# Side-chain replacements in a minibinder against methylglyoxal synthase

The target is methylglyoxal synthase from Pseudoalteromonas translucida.

Target sequence: MDQKIQSLPAKKNIALVAHDGKKAALKLWCIKHLNALSEHTLYATGTTGHLINKTTGLDVIQLLSGPMGGDQQLGAKIAEHEIHMLVFFWDPLASQPHDPDVKALLRLAAVWNIPVACNEVSADMLLSSPLMNVELERTLPDYEKYLATRQIDI

Starting binder sequence: GEEIKKLVLKEIEKIVKKYLPDYNIGHVDEDYDENLGELLRISIVYKESGPLPKDYSDDVIRKISKEAYKVDDKYGKYAVIYSIRSKDDQ

Predicted starting complex, target first:
Amino acid sequence: MDQKIQSLPAKKNIALVAHDGKKAALKLWCIKHLNALSEHTLYATGTTGHLINKTTGLDVIQLLSGPMGGDQQLGAKIAEHEIHMLVFFWDPLASQPHDPDVKALLRLAAVWNIPVACNEVSADMLLSSPLMNVELERTLPDYEKYLATRQIDI
Amino acid sequence: GEEIKKLVLKEIEKIVKKYLPDYNIGHVDEDYDENLGELLRISIVYKESGPLPKDYSDDVIRKISKEAYKVDDKYGKYAVIYSIRSKDDQ
């Protein structure tokens, strides 16, 4: 797959996602980092977004559940370069029917080369990074170039 | 009770019509969340059959969320959680 370079902006669109059993931990993490998070644009799924807004006052854009669910909207936003960082506190010990698909989201984050944290320690390190609030280059797959060259060969 | 539910739904409908005029409120389900307490789960349904148009922006969603949070604060009974659905998903 051909690759291209694109910048992540200094002010990032951050998706905040948690399985039901990890929502309290994500809430506490947001309280701990309220000032740092306020410098970015925050997205979250339904009840998670409401919980964060109620407890912290942070302005959180609710990912709307569509016909394919909230994690499908999140996946599309990652692929369309609208989400620049994923904080996804998934529960390795249990999951509920409504919980986002771990493998699907993590695969998309890897394909589209965005920073991801799946636990408090990793998320702390990402927010504390000198790279967090600066423009940062990333390598992306170049599907447009790939499709164009395939059409020419055919 | 039911009277507060009606008032909340009326205000949410006004917000939806303001920002998503081609959508209507569909199903309304009561639920409970350990952290938020009582929930109203509201579907917002596109008025025509077929696939959903992509006619909303992040700015529109942010405005809806902000106004909906104010309704929750005003009545104090429910946290409103909404989803966008096509008629075919009813």
């Amino acid at each position: 797959m051909d690759q291209k370079i694109q910048s992540l902006p200094a002010k990032k669109n951050i998706a905040l996602v948690a399985h039901d059993g990890k929502k309290a931990a994500l809430k506490l993490w947001c309280i701990k980092h309220l000032n740092a998070l306020s410098e970015h644009t925050l997205y979250a799924t339904g009840t998670t977004g409401h919980l964060i807004n109620k407890t912290t006052g942070l302005d959180v854009i609710q990912l709307l559940s569509g016909p394919m669910g909230g994690d499908q909207q999140l996946g599309a936003k990652i692929a369309e370069h609208e989400i620049h960082m994923l904080v996804f506190f998934w529960d390795p010990l249990a999951s509920q029917p409504h919980d986002p698909d771990v493998k699907a989201l993590l695969r998309l984050a890897a394909v589209w080369n965005i920073p991801v944290a799946c636990n408090e320690v990793s998320a702390d390190m990402l927010l504390s990074s000198p790279l967090m609030n600066v423009e940062l280059e990333r390598t992306l797959p170049d599907y447009e170039k790939y499709l164009a060259t395939r059409q020419i060969d055919i | 009770g039911e009277e507060i539910k009606k008032l909340v739904l009326k205000e949410i409908e006004k917000i939806v019509k303001k920002y998503l005029p081609d959508y209507n409120i569909g199903h309304v389900d009561e639920d409970y969340d350990e952290n938020l307490g009582e929930l109203l789960r509201i579907s917002i349904v596109y008025k025509e059959s077929g696939p959903l148009p992509k006619d909303y922006s992040d700015d529109v969603i942010r405005k809806i969320s902000k106004e909906a949070y104010k309704v929750d604060d005003k009545y104090g009974k429910y946290a409103v959680i909404y989803s966008i659905r096509s008629k075919d998903d009813q």

All structures and binding effects described here come from computation, and none has been measured.

## 1. Positions 62 and 69

With tyrosine in place of Arg62 and leucine in place of Tyr69, predicted affinity falls far below that of the starting binder, which serves as the reference. Both positions lie in the binder's second helix, where Arg62 rests against target Asp59 and Ile61, and Tyr69 against target His50 and Asn53. The mutant cannot be placed reliably on the target. Losing either a positive charge beside an aspartate or an aromatic ring beside a histidine could be responsible.

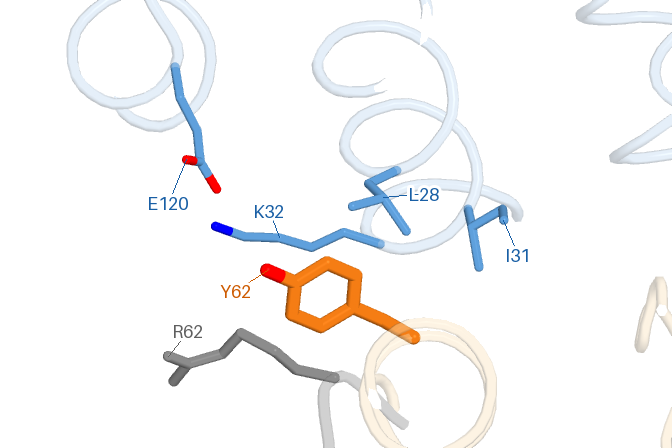
Tyrosine in place of Arg62, with the old binder laid onto the new pose, showing the old side chain in gray, the new in orange and target Leu28, Ile31, Lys32 and Glu120 in blue. Each close-up shows one of several predicted models, with close polar atoms joined by dashes; a bond that most other predictions lack is treated as absent in the text.

## 2. Positions 65 and 82

Phenylalanine in place of Ser65, together with valine in place of Tyr82, is predicted to be a roughly neutral change. On the second helix, the serine only grazes the target, whereas phenylalanine lies against target Gln62 and Leu64. On the third strand, valine gives up most of the tyrosine's contact with those same residues. Packing shifts from strand to helix without evident benefit, and neither replacement is kept.

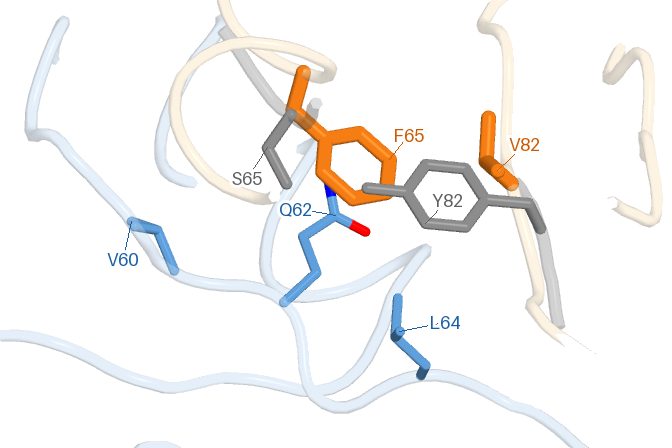
Phenylalanine in place of Ser65 and valine in place of Tyr82, with target Val60, Gln62 and Leu64.

## 3. Position 65

Benchmarked against the reference, the mutant with leucine in place of Ser65 ranks far lower for predicted binding. The serine sits lightly beside target Val60 and Gln62, and with leucine no dependable bound arrangement emerges. Bulk alone is an unlikely cause, since the larger phenylalanine is tolerated in mutant 2. The contacts leave this loss unexplained.

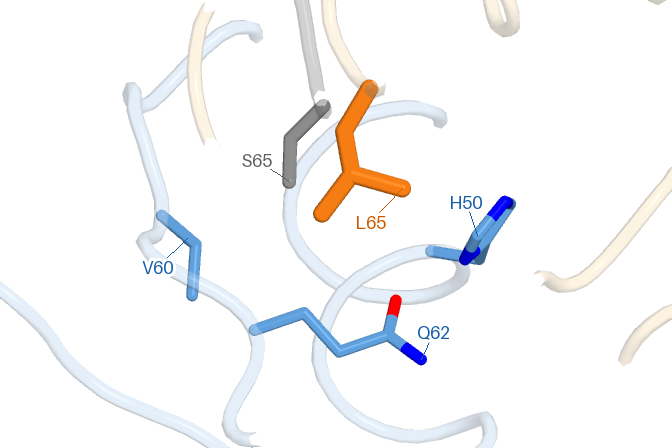
Leucine in place of Ser65, with target His50, Val60 and Gln62.

## 4. Positions 39 and 79

When the binder carries serine in place of Leu39 and histidine in place of Ala79, its computed affinity drops sharply. In the reference, Leu39 on the second strand brushes target Thr47, and Ala79 on the third sits against target His50. The mutant's position on the target is uncertain. Histidine may crowd a space suited to a methyl group, or serine may weaken the binder's own hydrophobic packing, but the two effects cannot be separated.

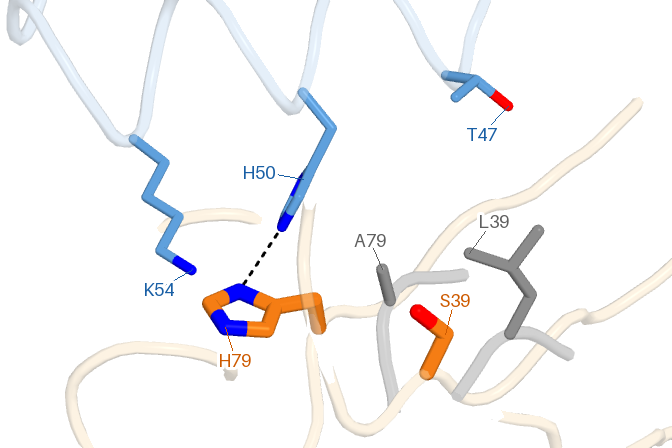
Histidine in place of Ala79 and serine in place of Leu39, with target Thr47, His50 and Lys54.

## 5. Positions 81 and 82

Leucine in place of Ile81 and valine in place of Tyr82 give what is expected to be a slightly weaker binder. Leucine preserves the third strand's contacts with target Gly46, Thr47 and His50, while valine scarcely reaches target Gln62. Binder Ile61 and Ile84 also lose contact with target Leu64. Poorer coverage of that hydrophobic side chain may outweigh a new hydrogen bond from binder Arg41 to target Ser65.

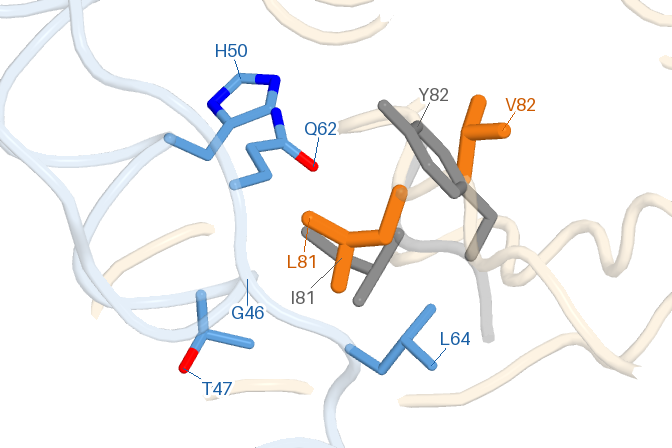
Leucine in place of Ile81 and valine in place of Tyr82, with target Gly46, Thr47, His50, Gln62 and Leu64.

## 6. Position 82

Set against the reference, the mutant with only valine in place of Tyr82 ranks about equally for predicted binding. The tyrosine's packing against target Gln62 and Leu64 dwindles to a faint touch on the glutamine, so the ring appears dispensable. By comparison, the small loss in mutant 5 probably involves binder Leu81, alone or in combination with the valine.

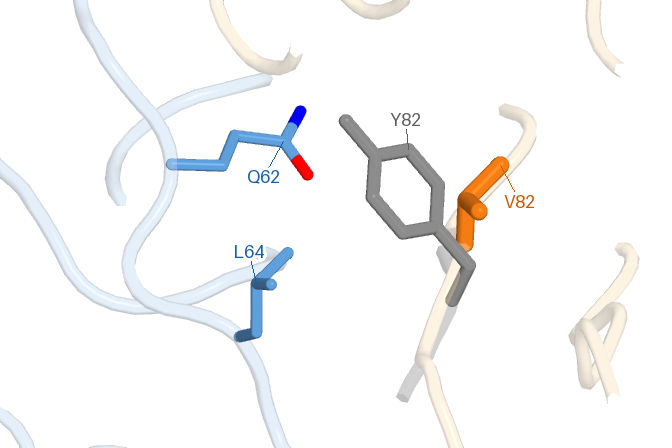
Valine in place of Tyr82, with target Gln62 and Leu64.

## 7. Position 84

With arginine in place of Ile84, modelled affinity falls. The isoleucine, on the third strand, makes a hydrophobic contact with target Leu64, while arginine lies along target Gly66 and Pro67 instead. Binder Ala79 and Ile81 also lose their respective contacts with target His50 and Gly46. A charged side chain seems a poor substitute beside the target leucine, even though binder Asp33 gains a hydrogen bond to target Thr47.

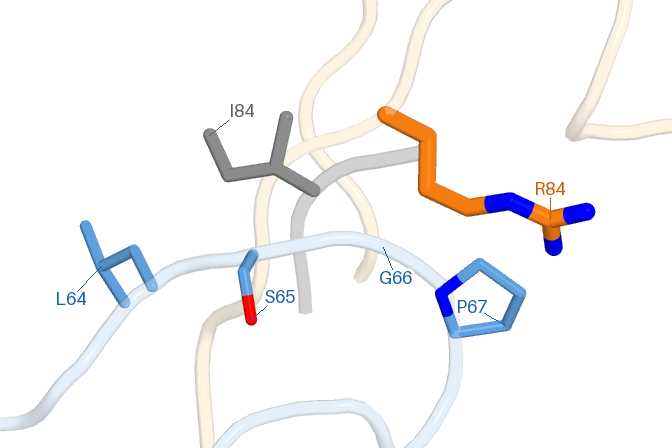
Arginine in place of Ile84, with target Leu64, Ser65, Gly66 and Pro67.

## 8. Positions 69 and 81

Serine in place of both Tyr69 and Ile81 is predicted to make a much weaker binder. In the reference, these helix and strand residues both meet target His50, with the tyrosine also covering target Asn53 and the isoleucine target Gly46 and Thr47. The mutant yields no trustworthy complex. Small polar side chains probably cannot cover this target helix, although the share of each replacement is unknown.

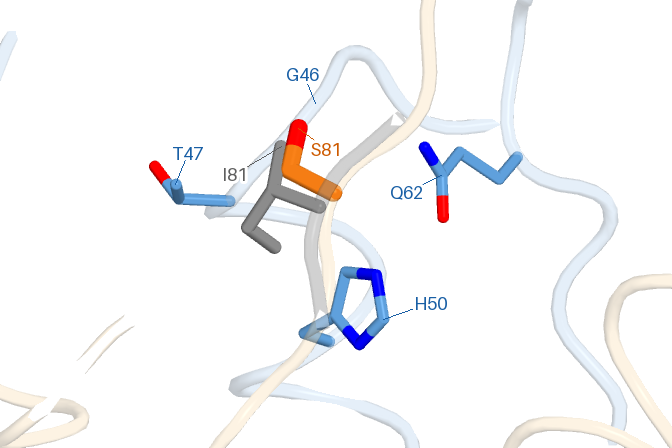
Serine in place of Ile81, with target Gly46, Thr47, His50 and Gln62.

## 9. Positions 36 and 58

Compared with the reference, the mutant with serine in place of both Leu36 and Asp58 ranks about level for computed binding. On the second strand, Ser36 only skims target Thr47, His50 and Leu51, against which the leucine packs. On the second helix, Asp58 hydrogen-bonds to target Tyr43 and forms a salt bridge with target Lys77, but lies near the like charge of target Glu82. Uncharged serine hydrogen-bonds to all three. Relief of repulsion may offset the lost packing, or both changes may matter little. The reference stands.

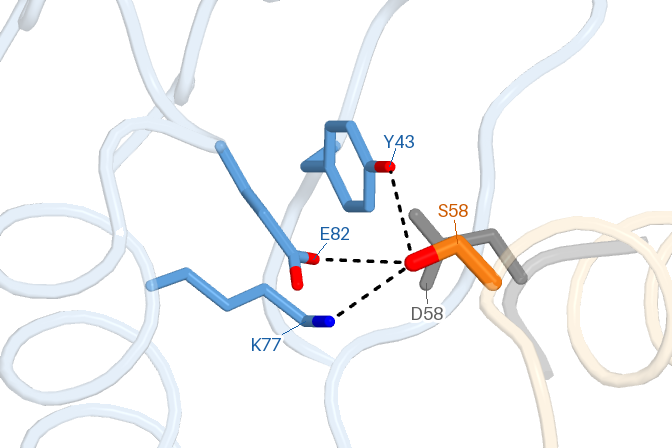
Serine in place of Asp58, with target Tyr43, Lys77 and Glu82.

## 10. Positions 34 and 82

When the binder takes lysine in place of Glu34 and phenylalanine in place of Tyr82, predicted affinity rises slightly. The glutamate, in a loop, has no persistent partner, whereas lysine reaches target Asp20, where a positive charge should be more welcome. Phenylalanine lacks the tyrosine's hydroxyl and makes only light contact with target Gln62, Leu64 and Ser65. This mutant does not isolate either contribution, and both replacements pass into the new reference.

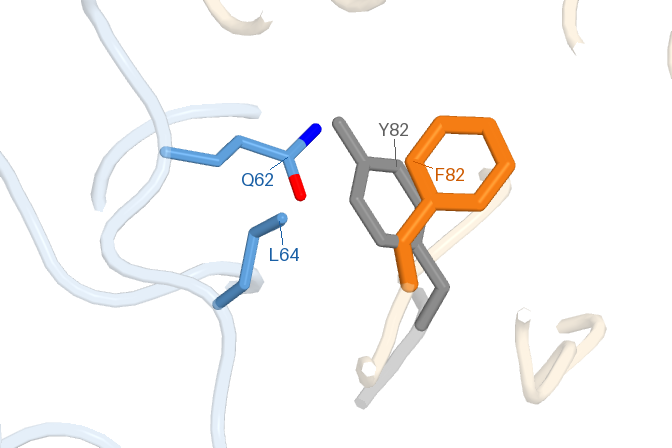
Phenylalanine in place of Tyr82, with target Gln62 and Leu64.

## 11. Positions 83 and 84

Asparagine in place of Ser83 with tyrosine in place of Ile84 is modelled as an essentially neutral change. On the third strand, asparagine turns a marginal contact with target Ser65 into a hydrogen bond. Tyrosine maintains the packing against target Leu64 that arginine abandons in mutant 7, which may explain why it is tolerated. Binder Ile61, however, loses contact with that leucine. The pair is not adopted.

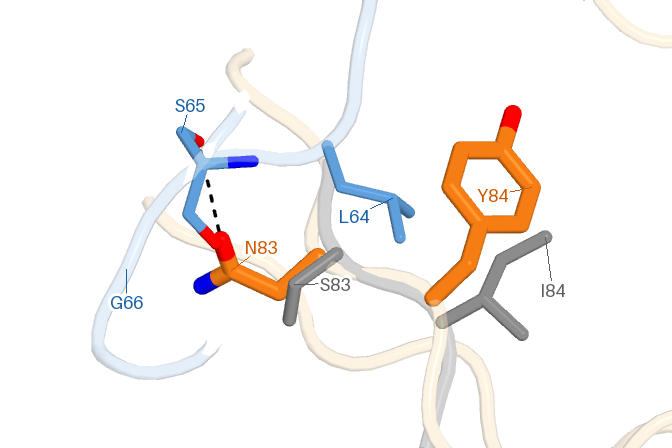
Tyrosine in place of Ile84 and asparagine in place of Ser83, with target Leu64, Ser65 and Gly66.

## 12. Position 72

Benchmarked against the reference, the mutant with glutamate in place of Asp72 ranks about equally for predicted binding. Either acid at this second-helix position rests on target His50 and hydrogen-bonds to it, and the longer glutamate adds a salt bridge to target Lys54. Such ion pairs often yield little because water competes for both charges, which may apply here. The reference keeps its aspartate.

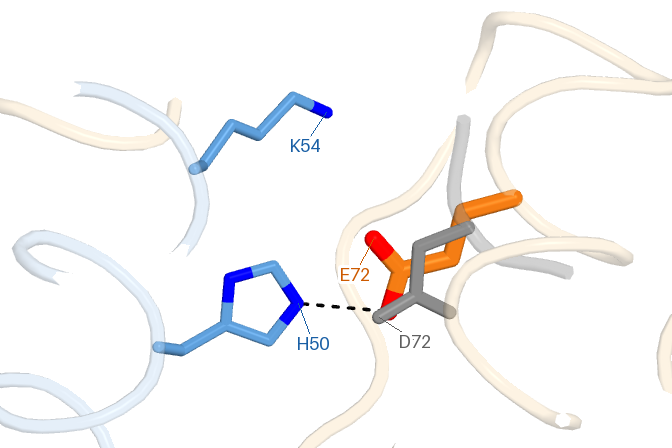
Glutamate in place of Asp72, with target His50 and Lys54.

## 13. Positions 65 and 85

With threonine in place of Ser65 and phenylalanine in place of Arg85, expected affinity holds steady. Threonine, like serine, makes only glancing contact with target Val60 and Gln62. On the third strand, phenylalanine settles onto target Gly66 and Pro67, which the arginine hardly reaches. Aromatic rings often pair well with proline, but the combination brings no clear advantage and is set aside.

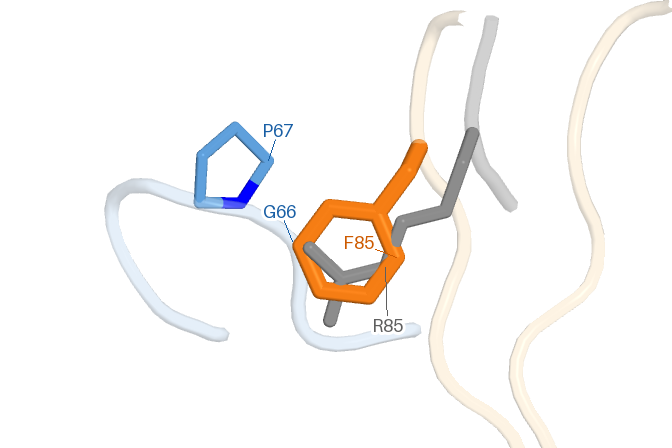
Phenylalanine in place of Arg85, with target Gly66 and Pro67.

## 14. Positions 65 and 69

Histidine in place of Ser65 and glutamine in place of Tyr69 are together predicted to leave binding much as it is. Histidine packs against target Gln62, which serine only brushes. Glutamine loses the tyrosine's packing against target His50 and Asn53 and its hydrogen bond to the backbone of target Val60. Gains at position 65 and elsewhere, including binder Asn35 against target Lys23, may compensate. Neither replacement is carried forward.

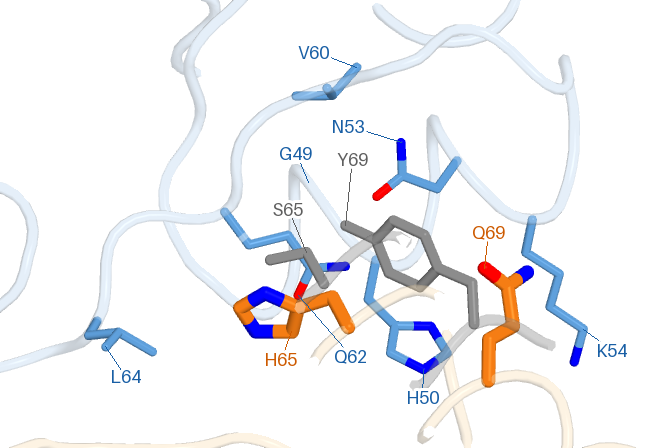
Glutamine in place of Tyr69 and histidine in place of Ser65, with target His50, Asn53, Lys54, Val60 and Gln62.

## 15. Positions 58 and 82

Relative to the reference, the mutant with tryptophan in place of Asp58 and leucine in place of Phe82 ranks about the same for modelled binding. Tryptophan gives up the salt bridge to target Lys77, but spreads over target Tyr43, Leu63, Lys77 and Glu82 and hydrogen-bonds to the glutamate. Leucine sits more closely on target Leu64 than phenylalanine does, and its backbone hydrogen-bonds to target Gln62 and Ser65. More extensive contact thus need not improve the prediction, and the reference is unchanged.

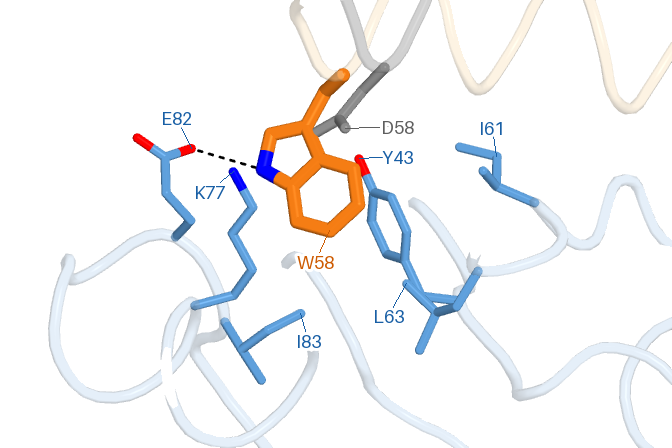
Tryptophan in place of Asp58, with target Tyr43, Leu63, Lys77 and Glu82.

## 16. Positions 61 and 83

When the binder has threonine in place of Ile61 and histidine in place of Ser83, computed affinity holds. Threonine preserves the second helix's contacts with target Ile61 and Leu64, perhaps because it shares isoleucine's branching near the backbone. Histidine, like asparagine in mutant 11, converts a faint contact with target Ser65 into a hydrogen bond, again without a net gain. Both replacements are dropped.

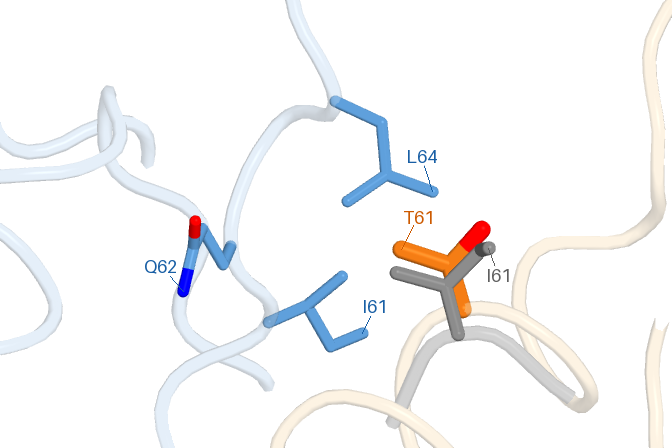
Threonine in place of binder Ile61, with target Ile61, Gln62 and Leu64.

## 17. Position 34

Serine in place of Lys34 is expected to give a slightly weaker binder. The lysine extends from its loop to target Asp20, while the short, neutral serine finds no lasting contact. Binder Ile84 also slips off target Leu64. This single replacement suggests a modest contribution from the lysine's length or charge, consistent with mutant 10, and lysine stays.

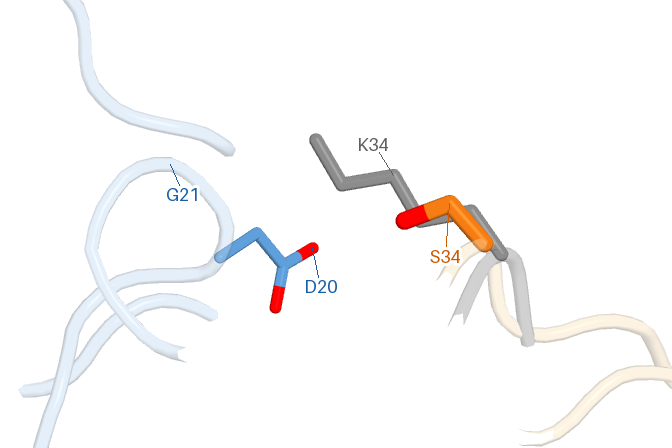
Serine in place of Lys34, with target Asp20 and Gly21.

## 18. Positions 72 and 85

Set against the reference, the mutant with glutamate in place of both Asp72 and Arg85 ranks slightly higher for predicted binding. Glu72 retains the aspartate's packing and hydrogen bond with target His50, while Glu85 loses the arginine's faint contact with target Gly66 and Pro67. Binder Tyr69 gains a hydrogen bond to target Gln62. Since Glu72 alone is neutral in mutant 12, the gain probably depends on Glu85 or on the pairing, though their direct contacts do not explain it. This mutant becomes the reference.

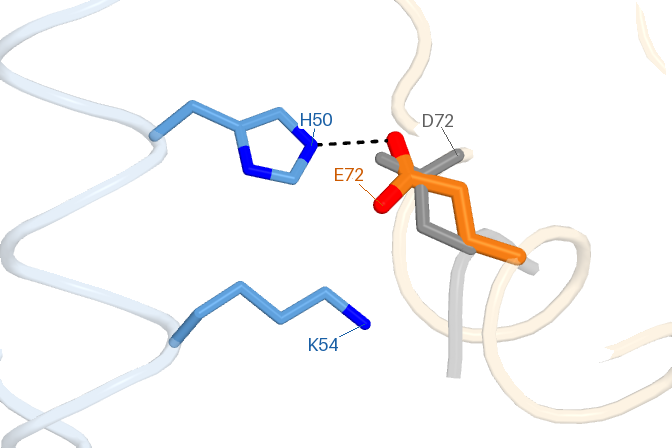
Glutamate in place of Asp72, with target His50 and Lys54.

## 19. Position 65

With threonine in place of Ser65, predicted affinity rises, and the replacement is kept. Serine only grazes target Gln62, whereas threonine packs against it, plausibly because its extra methyl group fills a small gap. In mutant 13, where the binder has Asp72 and Phe85, threonine brings neither this packing nor a net gain. Its benefit therefore appears to depend on the rest of the sequence.

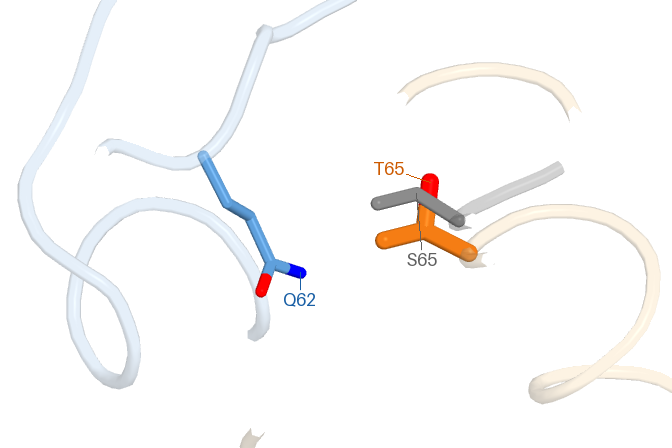
Threonine in place of binder Ser65, with target Gln62.

## What the predictions favor

Mutant 19 is the best design overall and ranks far above the starting binder for predicted binding, although its interface is modelled with only moderate confidence. It carries Lys34, Thr65, Glu72, Phe82 and Glu85.

Final binder sequence: GEEIKKLVLKEIEKIVKKYLPDYNIGHVDEDYDKNLGELLRISIVYKESGPLPKDYSDDVIRKITKEAYKVEDKYGKYAVIFSIESKDDQ

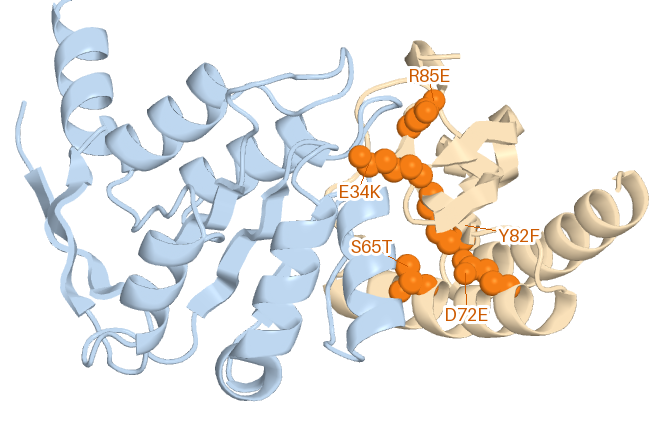
The final complex, with the target in pale blue, the binder in pale orange and side chains that differ from the start as orange spheres.

The predictions favor a binder whose second helix and third strand cover two target patches. Around target His50, they favor a small Ala79, a branched hydrophobic Ile81 and a hydrogen-bonding acid at position 72, joined by Tyr69, although glutamine is tolerated there alongside binder His65. Along target Ile61 to Leu64, they favor a branched residue at binder position 61, threonine at 65 in the final context, and isoleucine or a similarly packing residue at 84. Binder Arg62 pairs with target Asp59 nearby. At the margins, lysine at binder position 34 and the combination of glutamates at 72 and 85 offer slight advantages, while positions 58, 82 and 83 accept varied side chains in the combinations tried.

The predictions argue against leucine at binder position 65 and arginine at 84. They also strongly disfavor the binder pairs Tyr62 with Leu69, Ser39 with His79, and Ser69 with Ser81, each of which alters a residue that rests against target His50.